Biochemist: The target is a putative microplusin from Ixodes: MKALLFTMTALLLCYSSVSLDYCELEYPDLHKWAVCVGLHSSVNLRTRILEVGKTLSCRNFLCTFGKFCLEGSPDMVLPVHFTAERIAELVTLWKECNLGN

The starting nanobody, numbered sequentially like the target, is: QVQLQESGGGLVQPGGSLRLSCAASGSINSAFRVGWYRQAPGKQRELVAAITGGGGTKYADSVKGRFTISRDNAKNTVYLQMNSLKPEDTAVYYCTARNFVLMRRYWGQGTQVTVSS

In silico complex, binder last:
Amino acid sequence: MKALLFTMTALLLCYSSVSLDYCELEYPDLHKWAVCVGLHSSVNLRTRILEVGKTLSCRNFLCTFGKFCLEGSPDMVLPVHFTAERIAELVTLWKECNLGN
Amino acid sequence: QVQLQESGGGLVQPGGSLRLSCAASGSINSAFRVGWYRQAPGKQRELVAAITGGGGTKYADSVKGRFTISRDNAKNTVYLQMNSLKPEDTAVYYCTARNFVLMRRYWGQGTQVTVSS
Repeated sequence: MKALLFTMTALLLCYSSVSLDYCELEYPDLHKWAVCVGLHSSVNLRTRILEVGKTLSCRNFLCTFGKFCLEGSPDMVLPVHFTAERIAELVTLWKECNLGN
Repeated sequence: QVQLQESGGGLVQPGGSLRLSCAASGSINSAFRVGWYRQAPGKQRELVAAITGGGGTKYADSVKGRFTISRDNAKNTVYLQMNSLKPEDTAVYYCTARNFVLMRRYWGQGTQVTVSS
């Protein structure tokens, strides 16, 4: 969750390198991430993830995000497949899915 | 089944260098992302560096510019070159391989790196 900018120095450094780093999640949490994205994504984002998944021979979002992690880090891979708007939604879902819950 | 064996750890003075190796008993193919984590006493295990089958790399901020991860697929081996070592780098370093097709992770036994001031 990042609703407000707090201190510019510390939080800006963290947020200027905002990392949607689902590749560092343990397997159970990566699975939770994939499920949460499937449940809460907009039709626009969900349709695009399914489209990309087809090209990767994936039958679910876990497979798709896993194969993204084999291509590289999310900051390099996501722009290849998604518009900035879709990436912004993924960032929002990263915060809302709160994998620590 | 993949077994990982680290080597190259030891005692080194600040400013020195070490090269860690991680040899895998099974084939590490394009389905694997391989990396190094470290754990100092009383601290949580943290990512140091990772490399994908395609050569994409990621580093912890604390090691950028000093550490380099590389991969030799023909030898089933991943390397961590550690330069400009600091006492804060003292930890047990663990090699890990993640198969993102099978969703399995394998860990080595760890190798101690000690940077004594």

Structural biologist: Every structure and binding outcome here comes from computation, not experiment.

Biochemist: Would Gly56→Tyr in CDR2, where the glycine makes no lasting contact, be expected to raise or lower binding?

Structural biologist: Raise it, most likely by a lot, so this becomes the baseline. The tyrosine lies against target Gly72 and Ser73 and hydrogen-bonds to the serine, while binder Lys58 gains a salt bridge to target Glu24. The large side chain probably reaches a loop that glycine cannot.

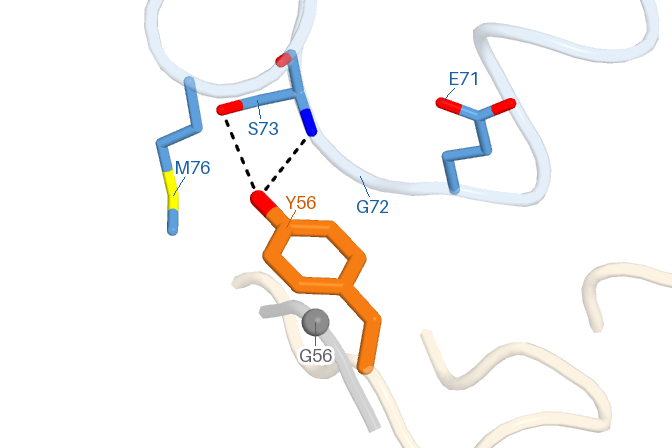
Gly56→Tyr beside target Gly72 and Ser73, with the old side chain gray, the new one orange and target residues blue. Only one of the repeated predictions is pictured each time, with dashes for its possible hydrogen bonds; some don't hold up in repeat predictions, and the text doesn't count them.

Biochemist: Ala31 in CDR1 just grazes target Leu70. Would you expect Ala31→Pro to help engagement?

Structural biologist: No, it should hinder it, so alanine stays. The contact is equally faint and explains little; proline may strain the loop.

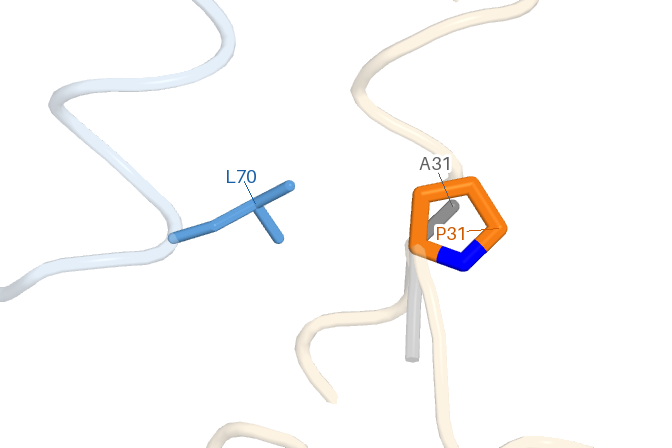
Ala31→Pro near target Leu70.

Biochemist: Met103 in CDR3 rests on target Tyr27, Leu30 and Leu62. What does Met103→Phe do?

Structural biologist: It strengthens predicted binding and joins the baseline. The ring keeps those partners and adds target Gly66, plausibly covering this hydrophobic helical surface more fully.

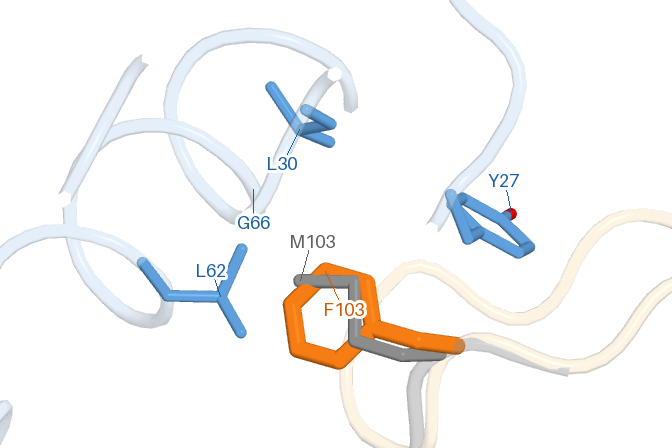
Met103→Phe with target Tyr27, Leu30, Leu62 and Gly66.

Biochemist: Gly53 in CDR2 has no steady partner, and Arg104 in CDR3 brushes target Tyr27. Would Gly53→Pro with Arg104→Tyr be worth keeping?

Structural biologist: Yes, modelled binding improves, and both carry forward. Pro53 settles against target Leu70, while Tyr104 stays peripheral. The new nonpolar contact could explain it, though this design cannot separate the two.

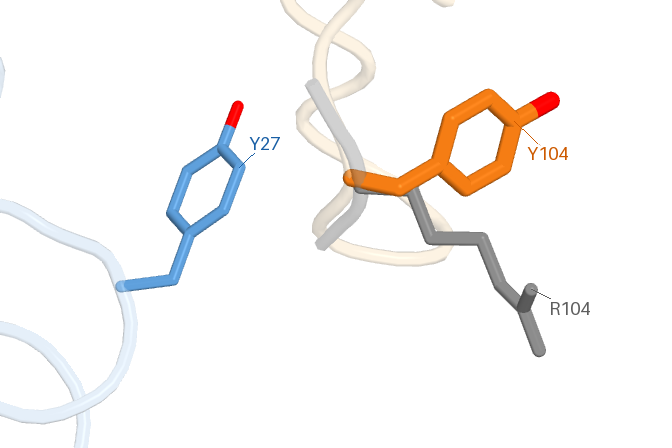
Arg104→Tyr near target Tyr27.

Biochemist: Phe32 in CDR1 only skims target Leu70. Is Phe32→Leu predicted to be a gain-of-affinity substitution?

Structural biologist: No, predicted affinity falls, and phenylalanine stays. Leucine skims the same residue, but binder Arg105 loses its salt bridge to target Glu26. The ring may support the binding loops indirectly.

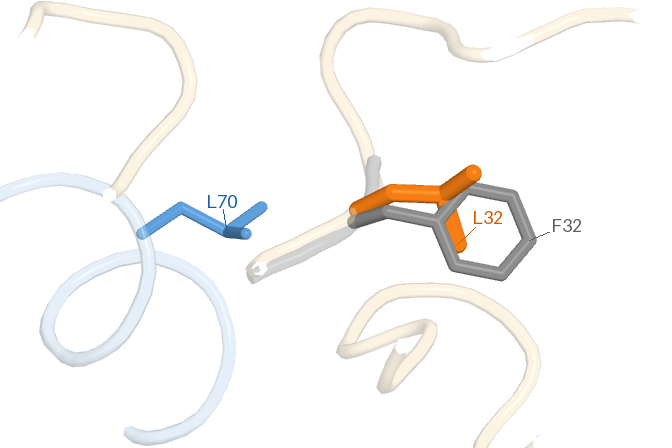
Phe32→Leu near target Leu70.

Biochemist: Arg98 in CDR3 hydrogen-bonds to the backbone of target Cys23 and Leu25, pairs with Glu24 and leans on Tyr27. Would Arg98→His be expected to raise or lower binding?

Structural biologist: Lower it, most likely, so the baseline stands. Histidine hardly reaches that backbone. Binder Arg33 finds new contacts, but binder Asn99 and Phe100 lose target Tyr27, and Lys58 loses target Glu24. Arginine's reach and charge seem to suit this acidic stretch.

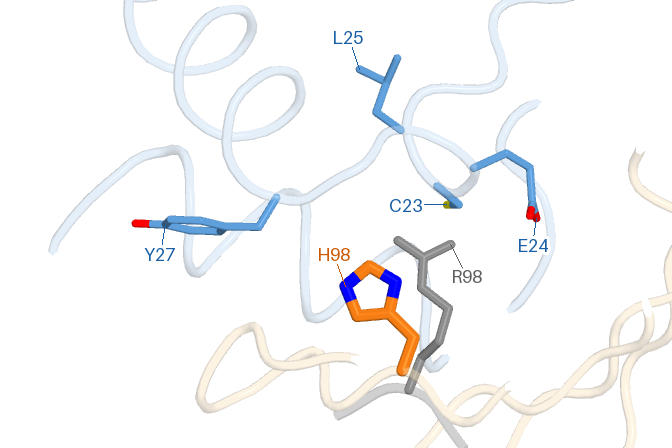
Arg98→His with target Cys23, Glu24, Leu25 and Tyr27.

Biochemist: Our Tyr104 only brushes target Tyr27. Should Tyr104→Ser help?

Structural biologist: No, predicted engagement seems unaffected, and tyrosine stays. Serine is just as peripheral, although binder Arg98 loses its bridge to target Glu24. The ring looks dispensable, which points toward Pro53 for the earlier gain.

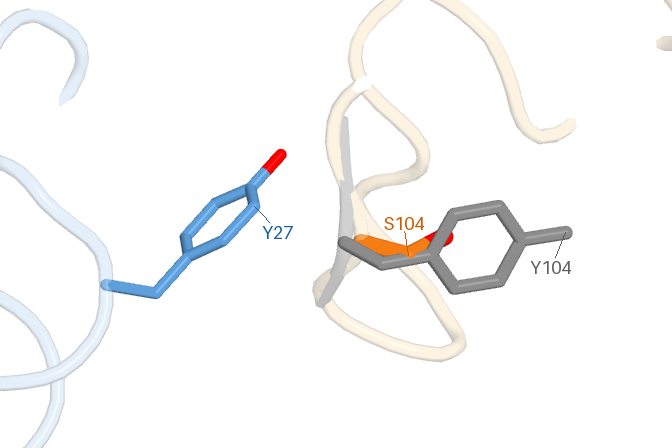
Tyr104→Ser near target Tyr27.

Biochemist: Phe100 in CDR3 sits against target Tyr27, Leu30, Gly66, Cys69 and Leu70. What does Phe100→Val do?

Structural biologist: It sharply weakens predicted binding and is dropped. No reliable bound arrangement emerges, so I cannot describe new contacts. Valine is probably too short to span those helices.

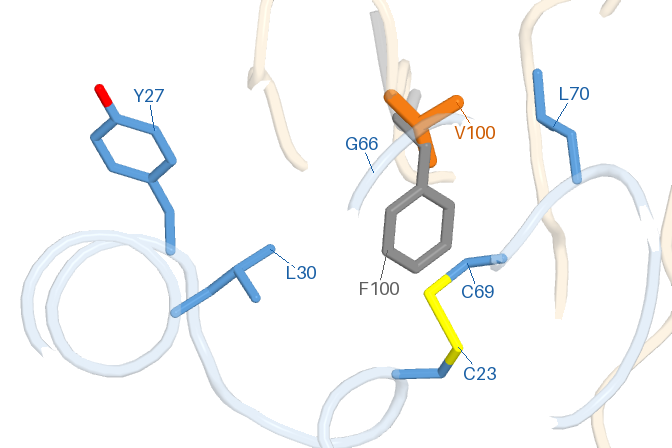
Phe100→Val with target Tyr27, Leu30, Gly66, Cys69 and Leu70.

Biochemist: In that same site, would Phe100→Tyr be worth keeping?

Structural biologist: Not especially; computed binding barely changes, so phenylalanine remains. Tyrosine keeps the ring's contacts and hydrogen-bonds to the backbone of target Cys23, while binder Arg98 loses its bridge to target Glu24. The aromatic ring appears to be what counts.

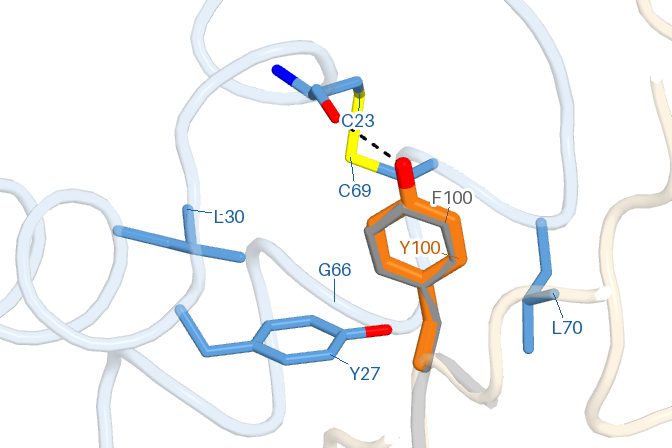
Phe100→Tyr with target Cys23, Tyr27, Leu30 and Leu70.

Biochemist: Our Ala31 grazes target Leu70, Arg98 holds target Cys23 to Leu25 and Tyr27, and Arg105 in CDR3 pairs with target Glu26. Are Ala31→Thr, Arg98→Ile and Arg105→Lys together predicted to gain affinity?

Structural biologist: No, they reduce predicted affinity, and none is kept. Thr31 and Lys105 preserve the old contacts, but Ile98 has no stable partner, and binder Asn99 and Phe100 lose target Tyr27. I suspect the isoleucine, which cannot make arginine's polar bonds, though it is not isolated.

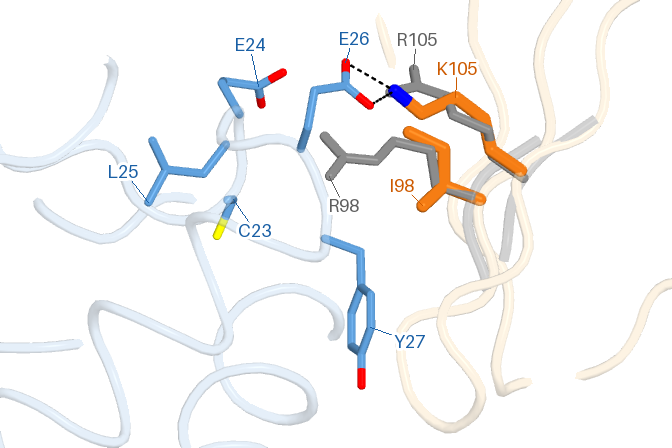
Arg98→Ile and Arg105→Lys along target Cys23 to Tyr27.

Biochemist: Our Pro53 meets target Leu70, Tyr56 covers target Gly72, Ser73 and Met76, and Asn99 in CDR3 bonds through its backbone to target Tyr27. Would Pro53→Met, Tyr56→Leu and Asn99→His be expected to raise or lower binding?

Structural biologist: Lower it, most likely by a wide margin; the baseline holds. His99 keeps the backbone bond, but Met53 loses its contact, and Leu56 meets only target Glu71, with no hydrogen bond. The loosened CDR2 grip is a plausible cause.

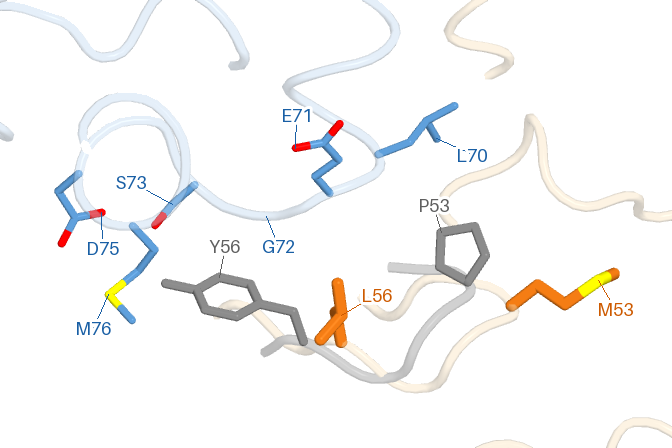
Tyr56→Leu and Pro53→Met near target Leu70, Glu71, Gly72, Ser73 and Met76.

Biochemist: Would you expect Arg98→Tyr to help, where our arginine holds target Cys23 to Leu25 and Tyr27?

Structural biologist: No, it should hinder engagement, so arginine stays. Tyrosine hydrogen-bonds to the backbone of target Tyr27 but gives up arginine's network, and binder Asn99 and Phe100 again lose that target residue. A bulky replacement may displace its neighbors.

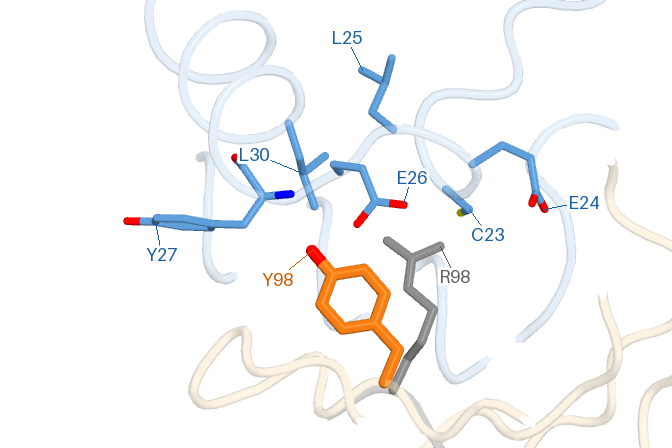
Arg98→Tyr along target Cys23 to Tyr27.

Biochemist: What does Phe32→Tyr, at our faint contact with target Leu70, do together with Arg98→Ser in that same network?

Structural biologist: Nothing notable; predicted binding holds steady, and the baseline is unchanged. Tyr32 remains marginal, Ser98 just brushes target Tyr27, and binder Arg105 now leans on that residue. So Arg98 is not indispensable. Small serine may leave its neighbors undisturbed, or Tyr32 may compensate.

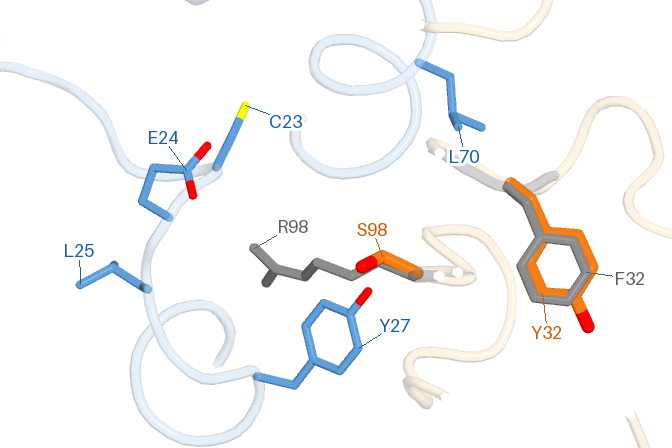
Arg98→Ser and Phe32→Tyr with target Cys23, Glu24, Tyr27 and Leu70.

Biochemist: Ser30 and Phe32 in CDR1 skim target Leu70, while our Phe100 spans the helices. Would Ser30→Asn, Phe32→Glu and Phe100→Tyr be worth keeping?

Structural biologist: No, modelled binding declines steeply. Asn30 and Glu32 still only skim, and Tyr100 bonds to the backbone of target Cys23 but loses Tyr27. Since Tyr100 alone is tolerated, the CDR1 substitutions look responsible, perhaps because a charge replaces a supporting ring.

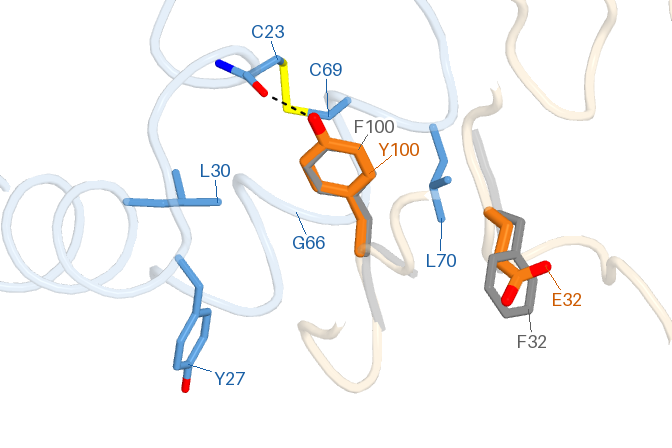
Phe100→Tyr and Phe32→Glu with target Cys23, Tyr27, Leu30 and Leu70.

Biochemist: Arg33 in CDR1 pairs with target Glu24, our Tyr56 covers target Gly72, Ser73 and Met76, and our Phe103 fills the hydrophobic patch. Are Arg33→Lys, Tyr56→Asp and Phe103→Tyr predicted to gain affinity?

Structural biologist: No, predicted affinity drops greatly, and all are discarded. Lys33 forms no salt bridge, Asp56 keeps only target Gly72, and Tyr103 loses target Leu30 and Gly66. Binder Arg105 also releases target Glu26. Several anchors loosen together, so none can be singled out.

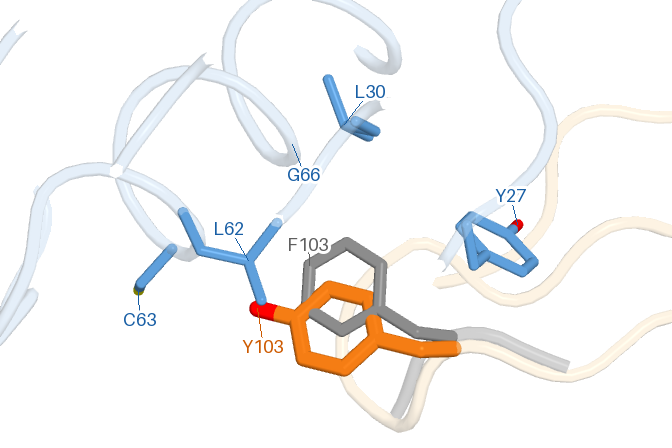
Phe103→Tyr with target Tyr27, Leu30, Leu62 and Gly66.

Biochemist: Our Pro53 rests on target Leu70, and our Arg105 pairs with target Glu26. Would Pro53→Gly with Arg105→Leu be expected to raise or lower binding?

Structural biologist: Lower it considerably, the prediction says, so neither is kept. Both new residues lack lasting contacts, binder Tyr56 loses target Met76, and binder Arg98 loses target Glu24 and Tyr27. Glycine may let CDR2 slacken, though the leucine could contribute.

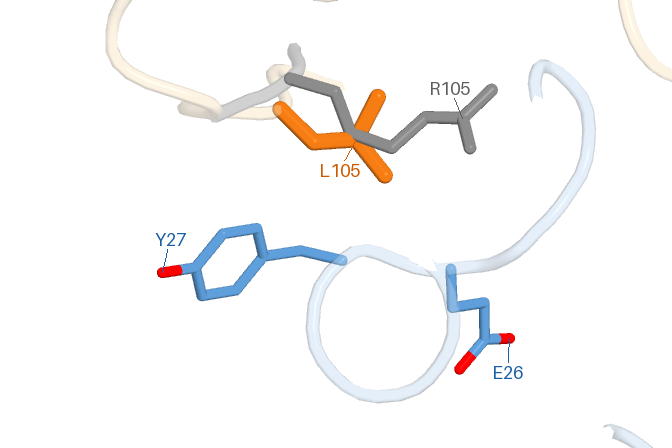
Arg105→Leu near target Glu26 and Tyr27.

Biochemist: With our Pro53 on target Leu70, Phe103 on the hydrophobic patch and Tyr104 beside target Tyr27, should Pro53→Ala, Phe103→Met and Tyr104→Pro help?

Structural biologist: No, they should badly hinder engagement, and the baseline stands. The model finds no trustworthy placement. Methionine is already less favored at 103, and proline might distort CDR3, but that is conjecture.

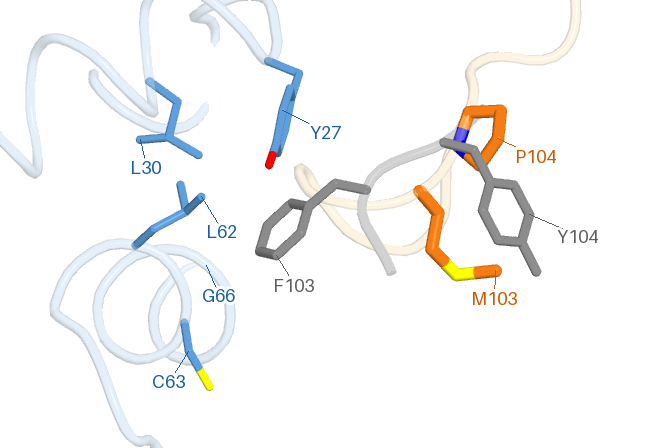
Phe103→Met and Tyr104→Pro with target Tyr27, Leu30 and Leu62.

Biochemist: Ile28 in CDR1 has no steady partner, Lys58 in CDR2 pairs with target Asp21 and Glu24, and our Arg105 with target Glu26. What do Ile28→Leu, Lys58→Arg and Arg105→Ala do?

Structural biologist: They strengthen predicted binding and form the new baseline. Arg58 keeps its salt bridges and adds target Ser73, and framework Leu47 comes against target Glu24. Leu28 makes no lasting contact, and Ala105 merely brushes target Tyr27. Arginine's broader charged group may help, though credit is shared; the bridge from position 105 appears expendable.

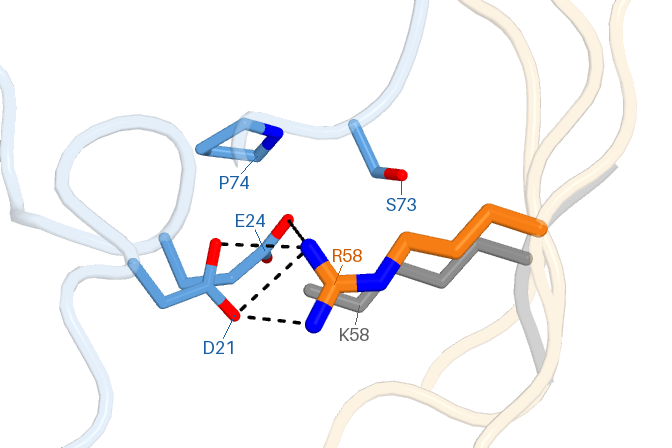
Lys58→Arg with target Asp21, Glu24 and Ser73.

Biochemist: Thr52 in CDR2 lies against target Leu70. Would Thr52→Ile be worth keeping?

Structural biologist: No, computed binding declines, so threonine stays. Isoleucine keeps that contact and adds target Glu71, so lost contacts do not explain it. Nonpolar bulk may sit poorly beside an acid.

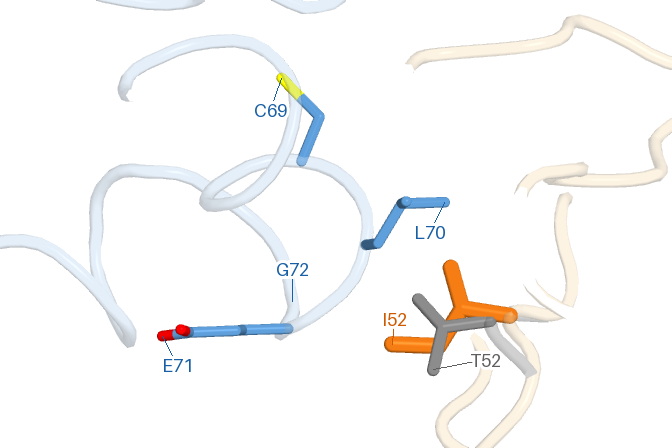
Thr52→Ile with target Leu70 and Glu71.

Biochemist: Which design comes out best overall?

Structural biologist: The one carrying Ile28→Leu, Gly53→Pro, Gly56→Tyr, Lys58→Arg, Met103→Phe, Arg104→Tyr and Arg105→Ala. Its interface is confidently modelled, and it is predicted to bind far better than the start: QVQLQESGGGLVQPGGSLRLSCAASGSLNSAFRVGWYRQAPGKQRELVAAITPGGYTRYADSVKGRFTISRDNAKNTVYLQMNSLKPEDTAVYYCTARNFVLFYAYWGQGTQVTVSS

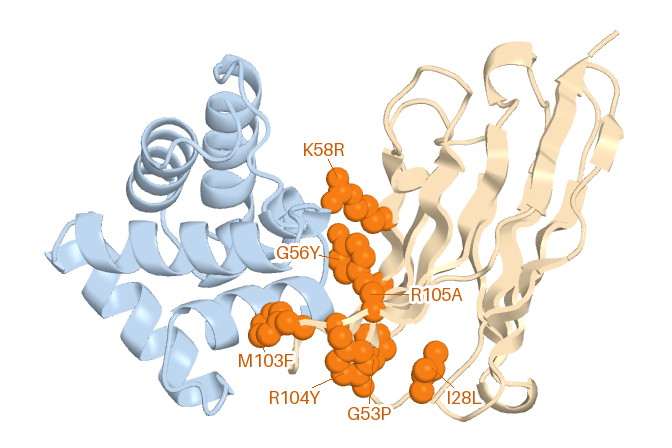
The final complex, with the target pale blue, the binder pale orange and side chains that differ from the start as orange spheres.

Biochemist: What does this target want from a binder?

Structural biologist: The predictions favor aromatic rings in CDR3, phenylalanine or tyrosine at 100 and phenylalanine at 103, against the target helices around Tyr27, Leu30, Leu62 and Leu70. In CDR2, they favor Thr52 and Pro53 on target Leu70, with Tyr56 reaching target Gly72 and Met76.

The target's acidic stretch suits positive charge. Binder Arg33, Arg58 and Arg98 converge on target Glu24, supported by framework Tyr37 and Leu47, while framework Arg45 pairs with target Glu26. Binder positions 104 and 105 look more forgiving.

The predictions argue against shrinking the ring at binder position 100, or putting proline at 31, isoleucine at 52, histidine or tyrosine at 98, or a nonaromatic residue at 32. Designs that give up Pro53 or Tyr56 also fare poorly, though always alongside other substitutions.